Editing an antibody against the small subunit of exodeoxyribonuclease 7

The target is the small subunit of exodeoxyribonuclease 7 from Gemmatimonadota. Its site is largely helical, mixing small hydrophobic side chains with arginines and glutamates.

Target sequence: MSLEGRLRRLEEIVGQLETQDLELDRALAIFEEGVVHVREAERALAAAELRVEELLGDGDTLSTRPLGVGEE

Starting antibody Fv: VH: EVQLQQSGAELVRPGALVKLSCKASGFTLSSYIVHWVKQRPEQGLEWIGWINLDNGDLIYDPRFRGKASITADTSSNTAYLQLSSLTSEDAAVYYCATENTDSDSVWDYWGQGTTLTVSA VL: DIQMTQSPSSLFASLGGKVTITCKASQDLIIYVAWFQHKPGKGPRLLIHYAHHLQPGIPSRFSGSGSGRDYSFSISNLEPEDIATYYCLQFRVYDTFGGGTKLEIK

This is the structural model for those sequences.
């Protein structure tokens, strides 16, 4: 699944969790699916950041690992 | 029947290069992430990096950049760990492990380990 | 880099007893924590993933809890086969193992 596909699925999951009368067990399952997609999206971003660092020829550049980590 | 079979023990000289293998049977690696892990008796487990065979993404722990190179060959269903410029600190047991990219499982299967010895 | 501080480094416990091992992360891990059992001569064995989710086939006397930066792992009703080294793992962005906890039963 692509990063774009995971983000699209996360948007769907948020919509599903906002649905009235959602049973607790189903809500937990949908939430846990969401946690998996968030993890995989963060891994894809980390891989992209590494490729950018390789193209720039300097992995020691401040706040380049992963994207957003140095800004937090 | 799902199994990760790692290559046999290696004895190498300092400064040399070695390539360790991890072959999957009972499943195809093409939708999996393959991790490599180093284990020295007194240091515990150290994560080296992973390769995502679904999309080609690759990440290393910063401490292993320049030391380790992870590759794979989908036609042989095998992942590889290459270690360069070997020193006594590289002597360890090396494990491969997999996880499916399309499920909520993590670190599903582990290989048996490959012992690397570095001596003159 | 996310640091994982695992405590204690070693434990002695009695059969039938209970032990608790902790891992503290330098950053918020949400629930991206796993726990492994490692015995000499074998590859590690996954016990718990996503902080509290028991792996199929693992006895319910193993448990995990926590969120954010603080995680714990417990074994109740200790049995002789529980003698092993236990590791936490964070798997959020990079993967980092804790230092390990060697469990001995007397």

Every structure and effect described here is predicted, and none comes from measurement. Antibody residues are marked VH or VL and numbered sequentially along each chain; unmarked residues belong to the target.

At the start, VH Glu99 forms salt bridges with Arg39 and Arg43, while VL aromatic rings cover Val35 and Val36. Each trial is compared with the template, the best design so far.

Trial 1 puts aspartate in place of VH Trp50, histidine in place of VH Asp57 and tyrosine in place of VL Phe91. Computed binding goes down. The original residues lie against Arg43, Ala47 and Arg39, respectively. Losing the broad tryptophan ring may matter, but the variant cannot be placed reliably enough to tell.

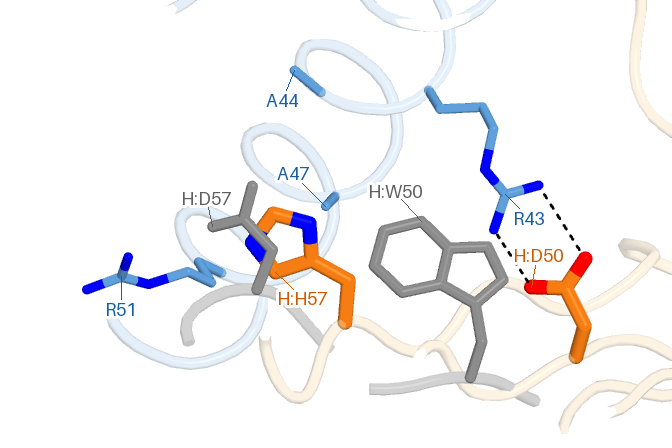
VH Asp50 and VH His57 near Arg43 and Ala47, with old side chains gray, new ones orange and target residues blue. Throughout, dashed lines are the polar contacts of just the one model drawn; the description keeps to bonds found in a majority of the models.

Trial 2, with glutamine in place of VH Asp57 and isoleucine in place of VL Val93, ranks worse. The aspartate rests on Ala47, and the valine has no consistent partner. With the new complex uncertain, contacts offer no explanation.

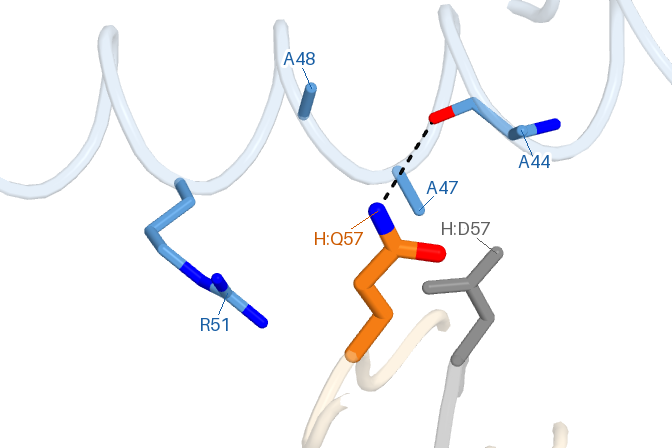
Glutamine in place of VH Asp57, near Ala44, Ala47 and Ala48.

Trial 3 tries phenylalanine in place of VL Tyr32 and aspartate in place of VL Phe91, a pair computed to be favorable. VL Phe32 gives up hydrogen bonds to the target backbone but still covers Val35 and Arg39, and adds Val36. VL Asp91 keeps the backbone hydrogen bond to Arg39 and trades packing for a salt bridge with it. That charge pairing plausibly outweighs the lost bonds, though neither edit is tested alone. Both enter the template.

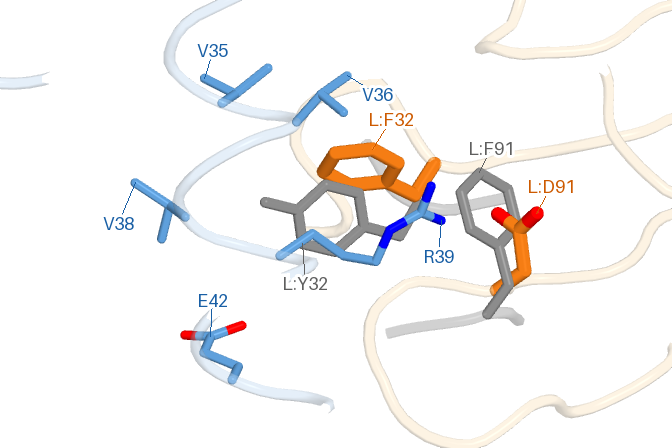
VL Phe32 and VL Asp91 with Val35, Val36 and Arg39.

Trial 4 places asparagine in place of VH Asp57, lysine in place of VH Leu58 and proline in place of VL Val93. The calculation disfavors the set. Contacts at the two VH positions hardly change. The proline keeps Glu42 but exchanges Arg43 for Ala46, and its rigid ring may constrain the loop that holds Arg39.

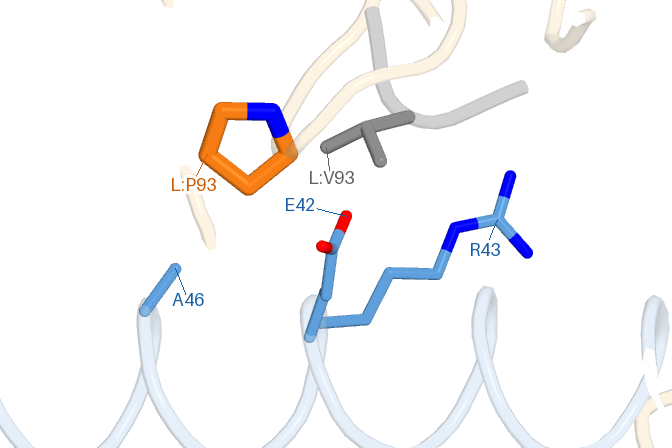
Proline in place of VL Val93, beside Glu42, Arg43 and Ala46.

Trial 5 has tryptophan in place of VH Asn55 and leucine in place of VL Tyr94, and computed binding goes down sharply. The asparagine has no stable target contact, and the tyrosine only grazes Ala46. No dependable model of the complex emerges, leaving the drop unexplained.

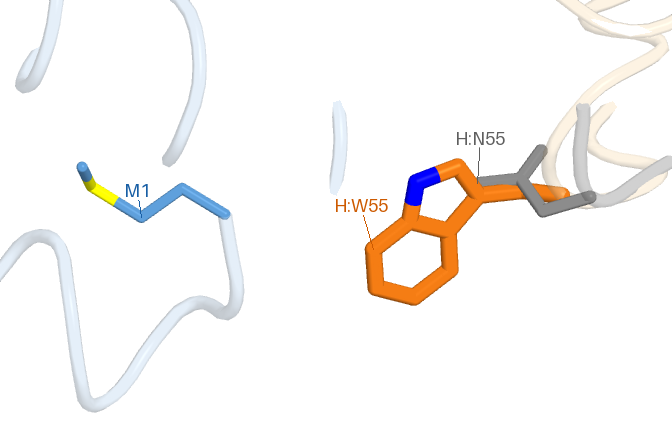
VH Trp55 and target Met1, with the variant overlaid on the template's pose.

Trial 6 introduces tyrosine in place of VH Ile33 and asparagine in place of VL Arg92. Together they are expected to help. Where isoleucine scarcely reaches Arg43, tyrosine packs against both Arg43 and Glu40 and hydrogen-bonds to the latter. The VL edit sacrifices a salt bridge with Glu42 but gains a backbone hydrogen bond to Arg43, while VH Ser105 now bonds to Arg39. Fuller engagement of the two arginines may explain the gain. Both edits are carried forward.

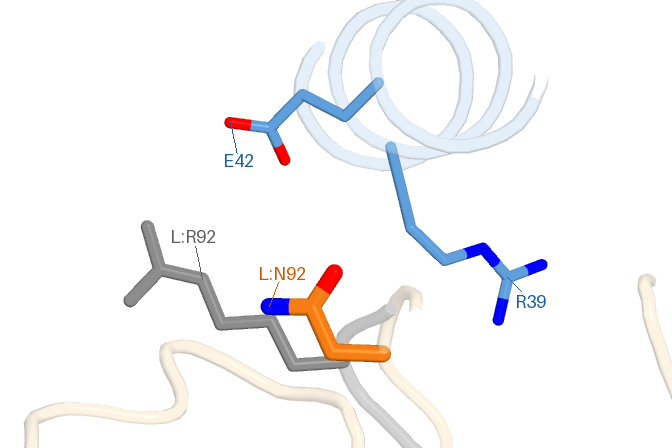
Asparagine in place of VL Arg92 near Arg39 and Glu42, with the old binder overlaid on the new pose.

Trial 7 combines glycine in place of VH Tyr33, leucine in place of VL Ile30 and aspartate in place of VL Asn92. It ranks far worse. Glycine removes the ring serving Glu40 and Arg43, leucine reshapes a contact with Phe31 and Val35, and aspartate may repel Glu42. These are only possible causes, since the variant's placement is unreliable.

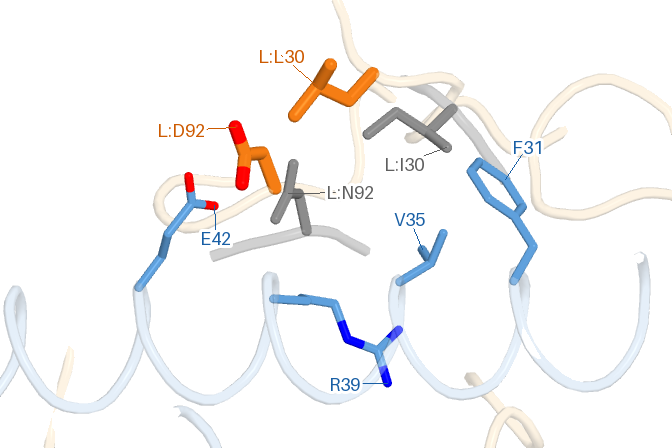
VL Asp92 and VL Leu30 with Phe31, Val35, Arg39 and Glu42.

Trial 8, with glutamate in place of VL Tyr50 and asparagine in place of VL His53, is computed to be strongly unfavorable. The tyrosine's packing on Val36 and the histidine's hydrogen bond to Glu32 disappear, neither replacement finds a partner, and the antibody shifts. An acid probably suits this hydrophobic and acidic patch poorly.

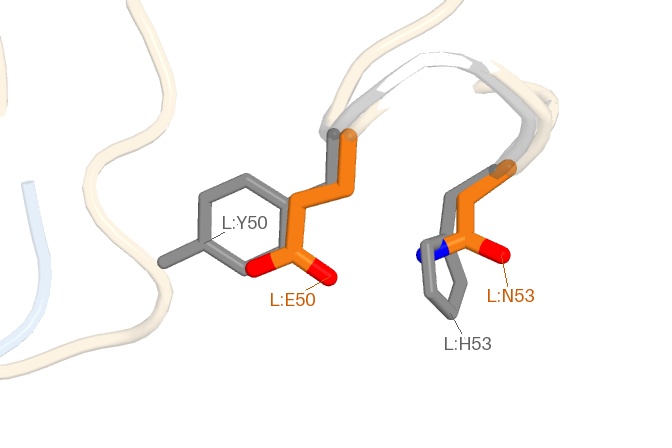
VL Glu50 and VL Asn53, with the old binder overlaid on the new pose and no target residue near enough to draw.

Trial 9 uses isoleucine in place of VH Leu58, phenylalanine in place of VL Tyr94 and glutamate in place of VL Asp95. These edits are expected to hurt. The first two lose faint contacts, while the longer acid forms a salt bridge with Arg43. However, the antibody moves, separating VH Ser105 from Arg39, VH Tyr60 from Leu50 and VH Arg65 from Glu53. The rearrangement apparently costs more than the new contacts return.

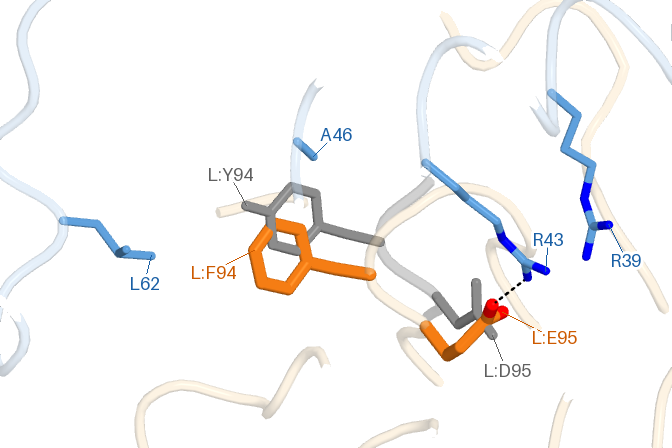
VL Glu95 and VL Phe94 near Arg39, Arg43 and Ala46.

Trial 10 puts leucine in place of VH Asp57 and threonine in place of VL Ile31, and the design ranks worse. Leucine extends the packing from Ala47 to Ala44 and Ala48, but threonine lets go of Glu32 and Val35. Contacts with Phe31, Leu50 and Glu53 also vanish, so richer local packing need not improve the whole interface.

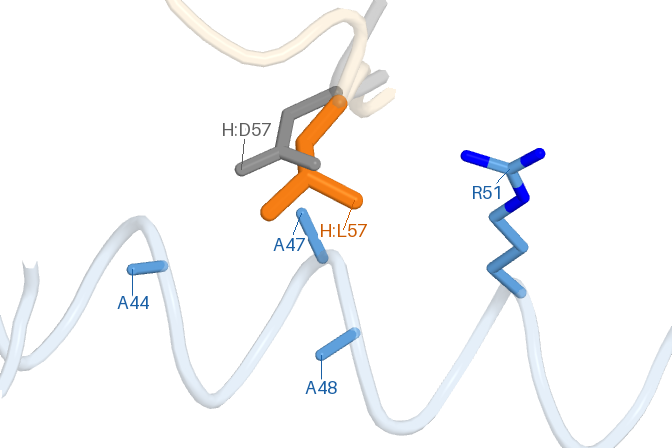
Leucine in place of VH Asp57, beside Ala44, Ala47 and Ala48.

Trial 11 tests tryptophan in place of VH Tyr33 and glycine in place of VH Ser103. Computed binding goes down steeply. Tryptophan still meets Arg43 but, lacking the hydroxyl, makes no hydrogen bond to Glu40, and loses the packing there too. Glycine brushes Val36 as serine does, yet may loosen its loop, where VH Ser105 releases Arg39.

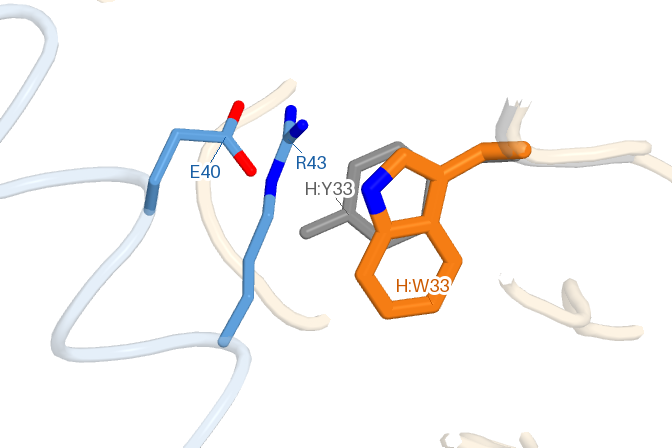
Tryptophan in place of VH Tyr33 near Glu40 and Arg43, with the old binder overlaid on the new pose.

Trial 12 brings leucine in place of VH Asp57, tryptophan in place of VL Phe32 and glutamate in place of VL Asn92. The combination is disfavored by the calculation. Leucine adds Ala44, and the larger ring reaches nothing new. Glutamate preserves the backbone bond to Arg43 but sets a negative charge beside Glu42, a likely penalty.

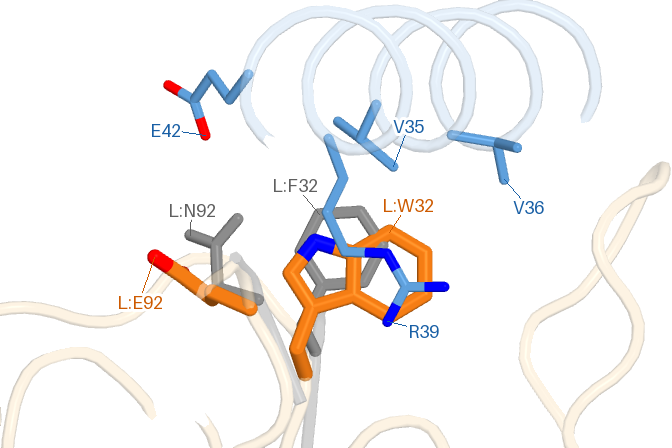
VL Trp32 and VL Glu92 with Val35, Val36, Arg39 and Glu42.

Trial 13 has isoleucine in place of VH Leu58, leucine in place of VH Asp104 and arginine in place of VL Ile31. Computed binding goes up. VH Ile58 stays peripheral, and VL Arg31 gives up the contacts with Glu32 and Val35. VH Leu104, replacing an acid with no target partner, settles against Glu32 and Val36. The antibody shifts, and VH Asp102 gains a salt bridge with Arg6. Swapping charge for hydrophobic surface near Val36 is a plausible cause, though it is not isolated. All three edits join the template.

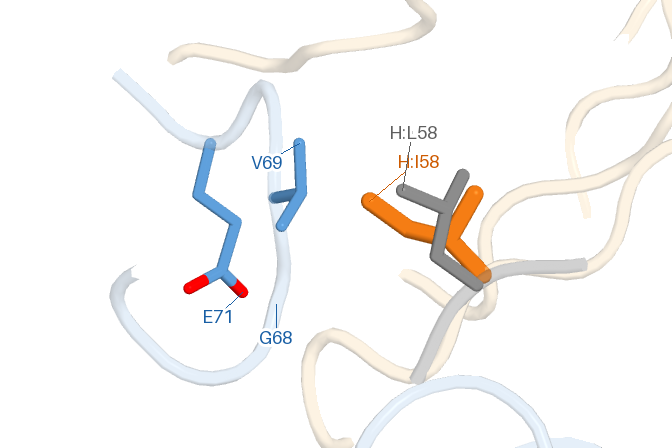
Isoleucine in place of VH Leu58 near Gly68, Val69 and Glu71, with the old binder overlaid on the new pose.

Trial 14, with lysine in place of both VH Ile51 and VH Gly56, leaves computed binding about the same. Neither position holds the target before or after. VH Tyr60 loses Leu50 and VH Arg65 loses Glu53, suggesting that these outlying contacts contribute little. The template is unchanged.

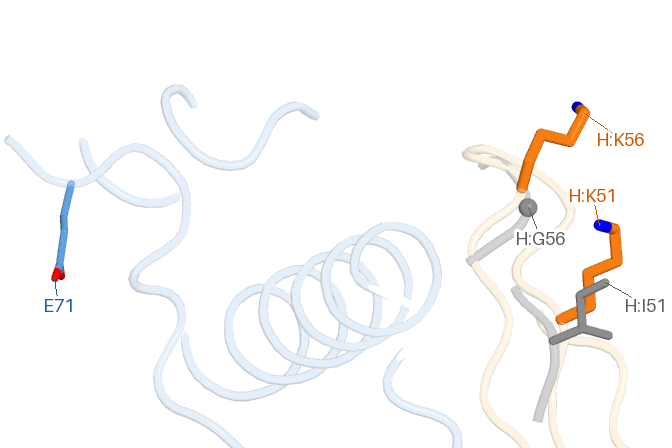
VH Lys51 and VH Lys56 with target Glu71.

Trial 15 tries lysine in place of VH Asp102 and tyrosine in place of VL Val93, which ranks worse. Tyrosine adds Ala46 to the packing on Glu42 and Arg43. Lysine removes a like-charge pairing with Glu40, but forfeits the backbone bond to that residue and the salt bridge with Arg6. VH Ser105 also loses Arg39, and these losses probably dominate.

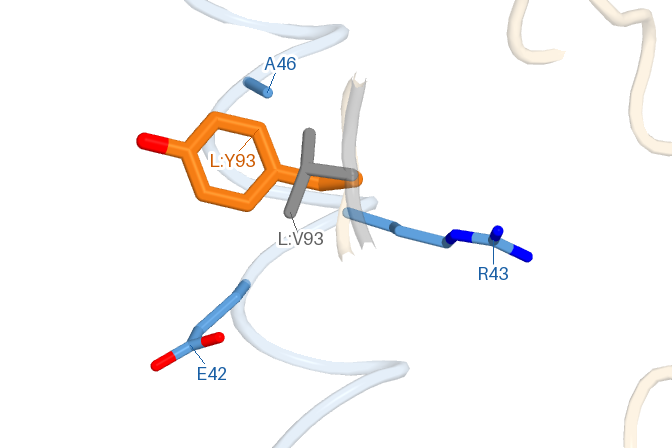
Tyrosine in place of VL Val93, beside Glu42, Arg43 and Ala46.

The best design is the template from trial 13. It carries VH Tyr33, VH Ile58, VH Leu104, VL Arg31, VL Phe32, VL Asp91 and VL Asn92. Its predicted binding ranks far better than that of the starting antibody, with moderate confidence in the modelled interface.

Final sequence: VH: EVQLQQSGAELVRPGALVKLSCKASGFTLSSYYVHWVKQRPEQGLEWIGWINLDNGDIIYDPRFRGKASITADTSSNTAYLQLSSLTSEDAAVYYCATENTDSLSVWDYWGQGTTLTVSA VL: DIQMTQSPSSLFASLGGKVTITCKASQDLIRFVAWFQHKPGKGPRLLIHYAHHLQPGIPSRFSGSGSGRDYSFSISNLEPEDIATYYCLQDNVYDTFGGGTKLEIK

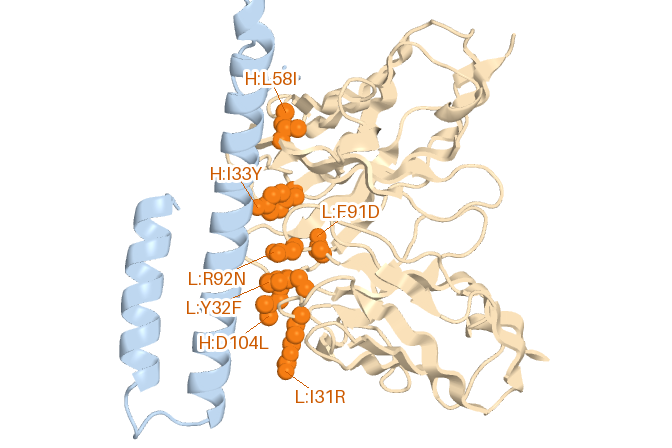
The final complex, with the target pale blue, the antibody pale orange and side chains that differ from the start as orange spheres.

The predictions favor a binder built around the target's Arg39 and Arg43. Acids at VH Glu99, VL Asp91 and VL Asp95 supply salt bridges, supported by hydrogen bonds from VH Ser105 and the backbone of VL Asn92. The rings of VH Trp50 and VH Tyr33 lie against Arg43, with the tyrosine also bonding to Glu40. Hydrophobic side chains at VL Phe32 and VH Leu104 cover Val35 and Val36, while VL Tyr50 rests on Glu32 and VH Asp102 pairs with Arg6.

The predictions disfavor designs with acids in place of VL Tyr50 or VL Asn92, glycine or tryptophan in place of VH Tyr33, or a reversed charge at VH Asp102. Every design replacing VH Asp57 or VL Val93 also ranks worse, even when it adds packing. Because all edits come in groups, these preferences are firmer for the combinations than for any single residue.